# A nanobody against ribosomal protein uS9

A phenylalanine on one of the target's helices marks this site, with two loops of the starting nanobody resting against it. The target is small ribosomal subunit protein uS9 from *Aliarcobacter butzleri*.

Target sequence: MAKVYATGRRKTSIAKVWLESGNGQLTINGQTLDAWLGGHESIKKRVMQPLNVAKQETSVNIIVKTLGGGYSAQADAARHGISRALVAFDEQFRTILKPYGLLTRDSRSVERKKFGKKKARKSSQFSKR

Starting nanobody: QVQLVESGGGLVQPGGSLRLSCAASGFEEAGLPLIGQGWFRQAPGQGLEAVAAITFSGKYIYYADSVKGRFTISRDNSKNTLYLQMNSLRAEDTAVYYCAASTRIGTYSAGSFDYWGQGTLVTVSS

Co-folded model of the target and the binder:
Amino acid sequence: MAKVYATGRRKTSIAKVWLESGNGQLTINGQTLDAWLGGHESIKKRVMQPLNVAKQETSVNIIVKTLGGGYSAQADAARHGISRALVAFDEQFRTILKPYGLLTRDSRSVERKKFGKKKARKSSQFSKR
Amino acid sequence: QVQLVESGGGLVQPGGSLRLSCAASGFEEAGLPLIGQGWFRQAPGQGLEAVAAITFSGKYIYYADSVKGRFTISRDNSKNTLYLQMNSLRAEDTAVYYCAASTRIGTYSAGSFDYWGQGTLVTVSS
């Protein structure tokens, strides 16, 4: 019953992600991650990154369906979608995943608008929330 | 240091009520997400039984069939405290009740919980 759904995106690639409690099984387009990748371990690490950061590698089962683009863009879309699925399961994952940039689909999404301010305020505290 | 401290156990007559509490501490300081908590119980001579479980957000809740409609699990996230409201108590509810917590997405089985309290005794008897 604890099945959650999210989407991830990178360029023209879209990943639909279903996440539930489990034992660490992950499929993309009906294939295991290893079979889908054909031995490209660096791409495997990118897909797994949100699970590694959140320490949920062996606690969930995930089904991914990707559309569009090449393997690299699809892997990034899957990474993004898995990150959003974790947050959909429990909002606490947002504070864990956000510092790694895993909840945005591109790197420019967090740039501050400088418009209307003379001086940016600084935070002296590191926070994982 | 992560701690779970139960309270609220005691002696009660059949049909009575008790409210168990479990104060959790140390998770944020340890950088650990508190994903789920649960109540387990063990009667004399019996194995450990899952009673109820809840995710931190309250979004997902489990009850054992034997307690559905009588027990209510809840959390007060501002106090980081887990509760079990036990109504219509029966002699067979007599057990040591344990609070448990997980930092992993999991099921309601004991194997999904990494942190445990010391237990609080509930006795239901005339």

Every structure and outcome here is a computed view of the interface, with no laboratory measurement behind it. Numbering runs sequentially along each chain and follows no antibody scheme. Residues belong to the binder unless marked as the target's. Each design is built from, and compared with, the best so far, called the baseline.

## CDR1 and CDR2 beside target Gln92

Problem: Leu34 in CDR1 hydrogen-bonds through its backbone to target Gln92, on a helix. Predict the consequence of Leu34Met for target engagement.

Solution: Engagement is predicted to stay about the same, so Leu34 remains. Met34 keeps the bond, although Pro33 loses its packing against target Ile96, and Phe56 against target Gln92. A backbone bond can plausibly accommodate either hydrophobic side chain.

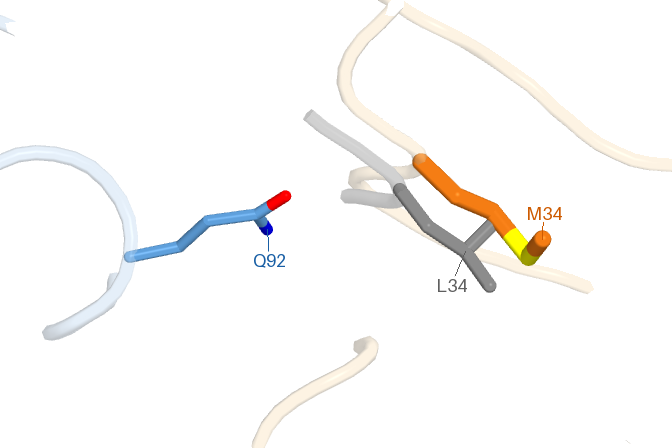
Leu34Met beside target Gln92, with the old side chain gray, the new one orange and the target blue. Each close-up shows one of several predicted models, with close polar atoms joined by dashes; the text follows the consensus of the predictions, so the two can differ.

Problem: Leu34 bonds to target Gln92, and Phe56 in CDR2 lies against the same residue. Is Leu34Asp + Phe56Val a gain, a loss or a wash?

Solution: A predicted loss, and the pair is dropped. Asp34 keeps the backbone bond, while Val56 only grazes target Gln92. Arg104 and Tyr108 gain contacts with target Ser59 and Met1, respectively. Either the new charge or the missing ring could be responsible; this design cannot separate them.

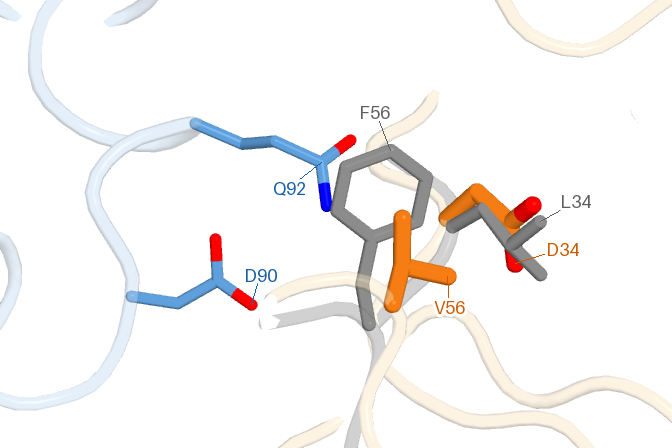
Leu34Asp + Phe56Val with target Asp90 and Gln92.

## CDR3 near target Ser21

Problem: Thr107 in CDR3 just brushes target Ser21, on a strand. Say what Thr107Asn does to the interaction.

Solution: Nothing notable; the modelled interaction holds and Thr107 stays. Asn107 and Tyr108 settle against target Met1, and Arg104 against target Ser59. Contacts with a chain end and a loop may be too mobile to add much.

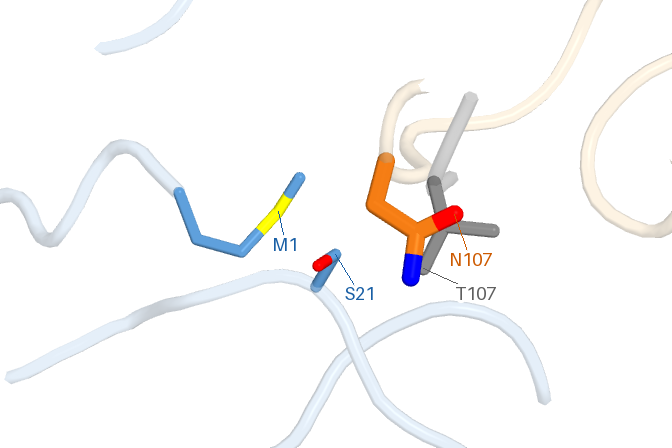
Thr107Asn with target Met1 and Ser21.

Problem: Gly106 also makes only faint contact with target Ser21. True or false: relative to the baseline, Gly106Tyr would favor binding.

Solution: False; it is predicted to disfavor binding, and Gly106 stays. The ring hardly reaches target Ser21 and Phe89. Ile35 gains packing on target Phe89, and the backbones of Phe56 and Ser57 bond to target Asp90, so the contacts do not explain the loss. Perhaps the loop needs glycine's small size or conformational freedom.

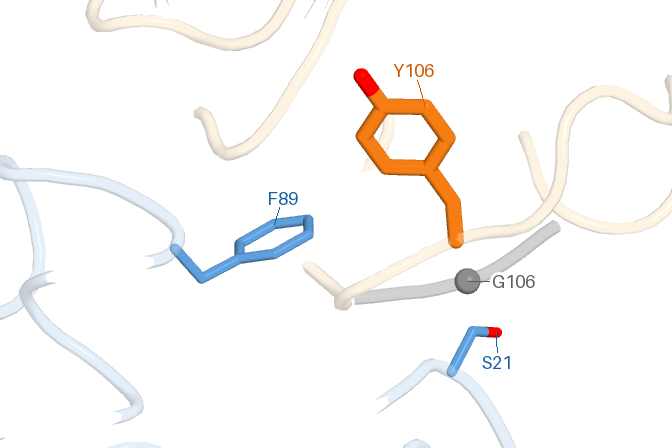
Gly106Tyr with target Ser21 and Phe89.

## CDR2 around target Phe89

Problem: Phe56 rests on target Gln92, and Tyr60 on target Ala2 and Phe89. Predict the consequence of Phe56Val + Tyr60Arg for engagement.

Solution: Predicted engagement is probably weaker, and the baseline stands. Val56 scarcely meets target Gln92, and Arg60 scarcely meets target Phe89. Lost aromatic packing is a plausible cause, though neither change is isolated here.

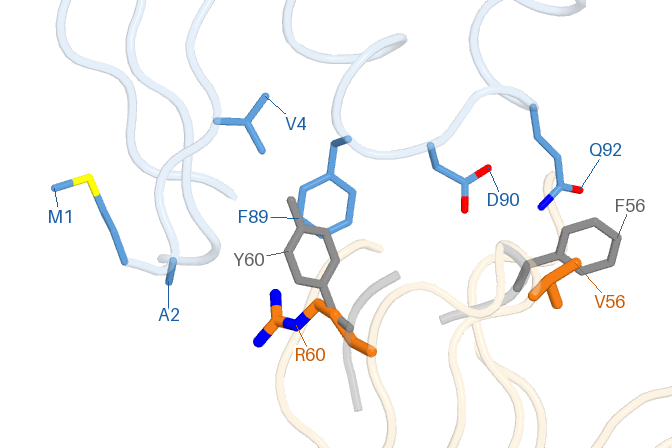
Phe56Val + Tyr60Arg with target Ala2, Phe89 and Gln92.

Problem: Phe56 contacts target Gln92, while Lys59 hydrogen-bonds to the backbone of target Ala88. Quick check on Phe56Val + Lys59Arg: gain, loss or wash?

Solution: A computed wash, so neither is kept. Val56 has no lasting contact, but Arg59 preserves the bond, presumably because it too is a long hydrogen-bond donor. Tyr60 trades target Phe89 for Met1, and Arg104 picks up target Gln56 and Ser59.

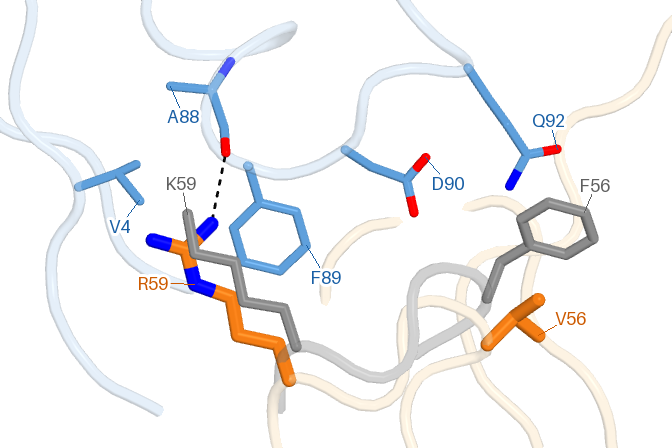
Phe56Val + Lys59Arg with target Ala88, Phe89 and Gln92.

Problem: Say what Phe56Val alone, replacing the ring that lies on target Gln92, does to the interaction.

Solution: The predicted interaction holds, and the baseline is unchanged. Val56 only skims target Gln92, while Tyr60 and Tyr108 reach target Met1. Since valine is tolerated, Leu34Asp likely explains the loss in its earlier pairing, as does Tyr60Arg with less certainty.

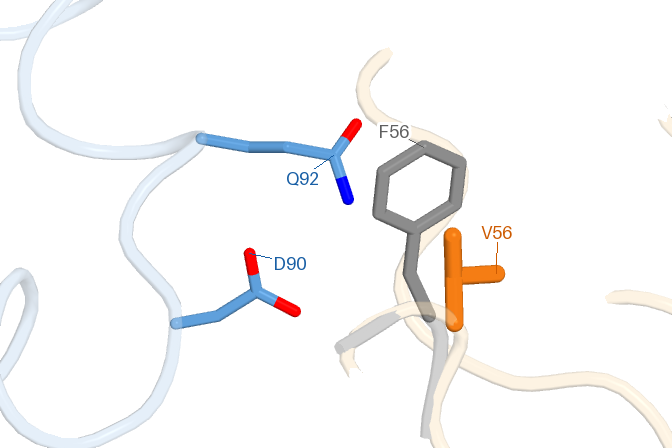
Phe56Val with target Asp90 and Gln92.

Problem: Phe56 meets target Gln92, and Tyr60 meets target Ala2 and Phe89. True or false: Phe56Tyr + Tyr60Phe would favor binding over the baseline.

Solution: True, by prediction, and this becomes the baseline. Both rings keep their packing partners. Target Asp90 now hydrogen-bonds to the backbone of Tyr56 and to both the backbone and side chain of Ser57. CDR2 may be better seated, although similar backbone bonds did not rescue Gly106Tyr. Neither change can take sole credit from this comparison.

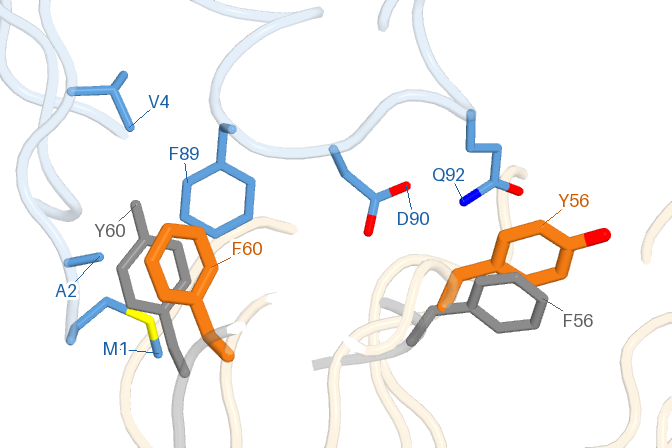
Phe56Tyr + Tyr60Phe with target Ala2, Phe89, Asp90 and Gln92.

## CDR1 and the edge of CDR3

Problem: Pro33 sits against target Ile96, and the Leu34 backbone bonds to target Gln92, one helical turn away. Predict the consequence of Pro33Tyr + Leu34Ile for engagement.

Solution: Far stronger engagement is predicted, and both changes enter the baseline. Tyr33 and Ile34 keep the same partners, so the contacts alone do not explain the jump. Tyrosine may cover the hydrophobic target Ile96 better, or removing proline and adding a β-branched neighbor may reshape the loop.

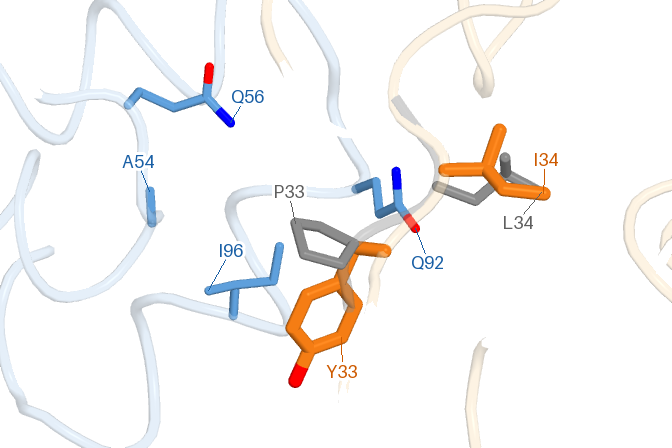
Pro33Tyr + Leu34Ile with target Gln92 and Ile96.

Problem: Gly31 in CDR1 grazes target Lys55, and Thr107 grazes target Met1 and Ser21. Is Gly31Asp + Thr107Trp a gain, a loss or a wash?

Solution: A modelled loss, and both are discarded. Asp31 makes a backbone bond to target Lys55 and salt bridges to target Lys114 and Lys128, while Trp107 hardly reaches target Phe89. Other contacts appear, including a Glu28 backbone bond to target Lys117, but Ile105 stops packing against target Gln56. Exposed salt bridges often yield little after the cost of shedding water, and may not offset a disturbed CDR3. Either change could be at fault.

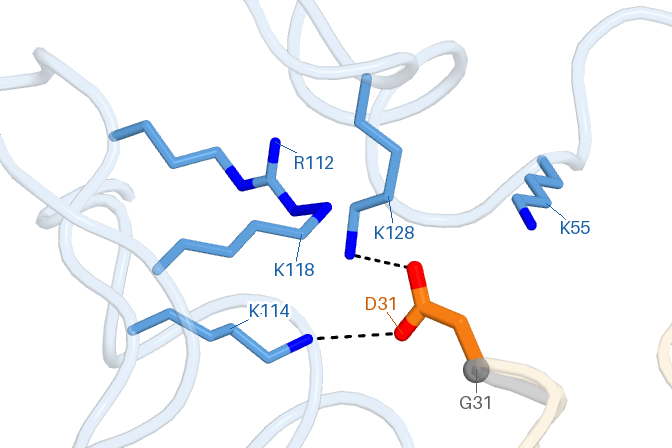
Gly31Asp with target Lys55, Lys114 and Lys128, the old binder laid onto the new pose.

## Around the target's N-terminus and helices

Problem: Tyr33 lies on target Ile96, and Phe60 on target Ala2, Val4 and Phe89. Say what Tyr33Leu + Phe60Arg does to the interaction.

Solution: It greatly loosens the predicted interaction, so the baseline stands. Leu33 packs against target Gln92 and Ile96. Arg60 contacts target Phe89 and bonds to the backbones of target Ala88 and Phe89, but leaves target Ala2 and Val4. Lys59 loses its bond to target Ala88, while Glu28 and Thr55 gain contacts elsewhere. Placing a charge on a hydrophobic patch is a likely cost, consistent with Tyr60Arg, though losing the Tyr33 ring may also matter.

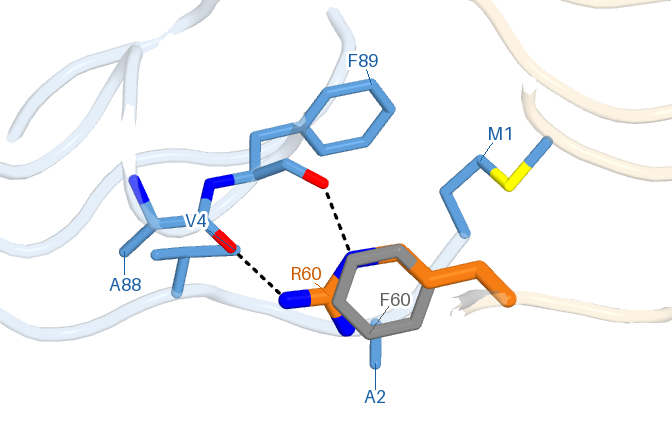
Phe60Arg with target Ala2, Val4, Ala88 and Phe89, the old binder laid onto the new pose.

Problem: Phe60 covers target Ala2, Val4 and Phe89, while Thr107 lightly touches target Met1 and Ser21. True or false: Phe60Tyr + Thr107Asp would favor binding.

Solution: False; binding is expected to be about the same, and neither is adopted. Tyr60 retains target Ala2 and Phe89, Asp107 remains marginal, and Gly106 adds a backbone-to-backbone bond with target Met1. The ring apparently preserves the packing that matters.

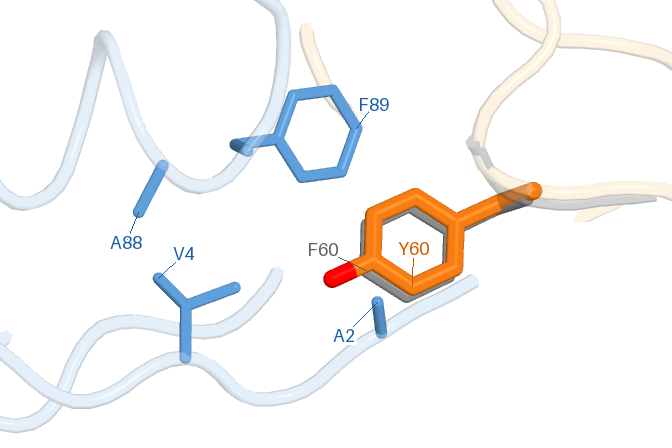
Phe60Tyr with target Ala2, Val4, Ala88 and Phe89.

Problem: Gly36 in CDR1 has no consistent contact with the target. Predict the consequence of Gly36Met for engagement.

Solution: Slightly stronger engagement is predicted, and Met36 joins the baseline. It only brushes target Met1, which explains little. The side chain may instead fill space within the nanobody and steady its loops.

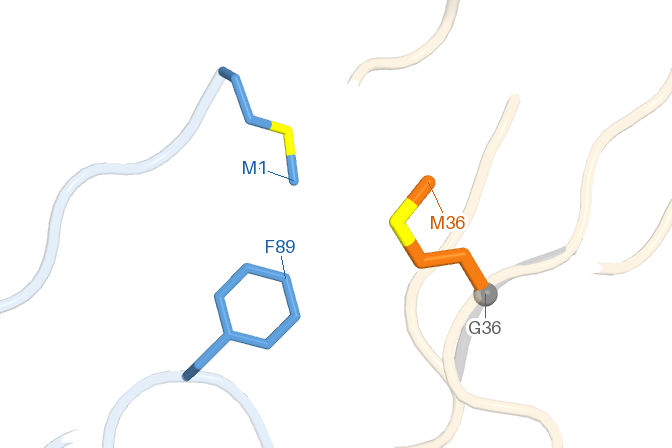
Gly36Met with target Met1 and Phe89.

Problem: Phe60 still rests on target Ala2, Val4 and Phe89. Quick check on Phe60Tyr alone: gain, loss or wash?

Solution: A predicted wash, so Phe60 stays. Tyr60 keeps those partners and adds target Met1. The hydroxyl seems unimportant, which points to Phe56Tyr as the source of the earlier CDR2 gain, although the surrounding sequence now differs.

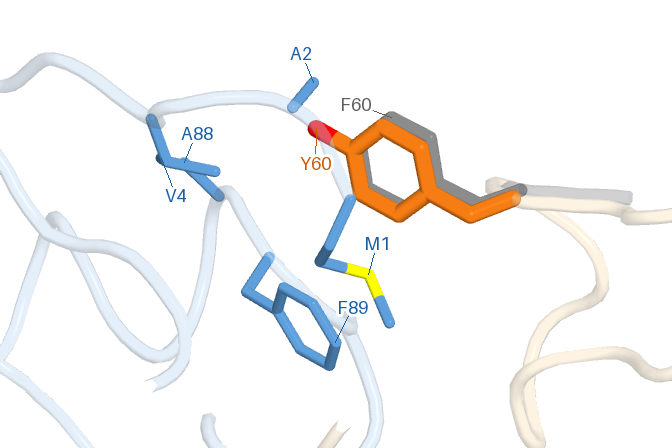
Phe60Tyr with target Met1, Ala2, Val4 and Phe89.

## The whole interface

The best design carries Pro33Tyr + Leu34Ile + Gly36Met + Phe56Tyr + Tyr60Phe. It is predicted to bind far better than the start, with a confidently modelled interface.

Final nanobody: QVQLVESGGGLVQPGGSLRLSCAASGFEEAGLYIIMQGWFRQAPGQGLEAVAAITYSGKFIYYADSVKGRFTISRDNSKNTLYLQMNSLRAEDTAVYYCAASTRIGTYSAGSFDYWGQGTLVTVSS

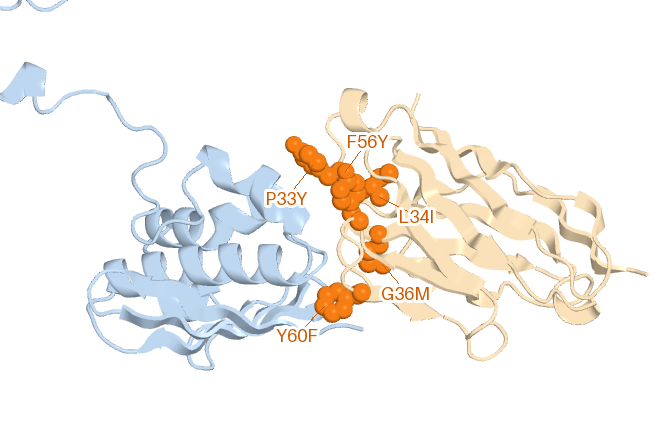
The final complex, with the target pale blue, the binder pale orange and the changed side chains as orange spheres.

The predictions favor hydrophobic packing framed by hydrogen bonds. Ile105 lies among target Ser21, Gln56, Val60, Phe89 and Phe93, and Ile35 also meets target Phe93. The Thr103 and Ile105 backbones bond to target Gln56, and Ser57 to target Asp90. These binder positions are never varied, so their importance is inferred from contacts.

Position 60 favors an aromatic ring, Phe or Tyr, over target Ala2, Val4 and Phe89. Tyr33 with Ile34 is the favored pair beside target Gln92 and Ile96. Tyr appears best at 56, either Lys or Arg can donate the bond at 59, and Met36 helps slightly.

The predictions argue against Arg at 60, Asp at 34, Tyr in place of Gly106, and Asp31 combined with Trp107. Extra contacts at the rim, even salt bridges, do not by themselves signal better predicted binding.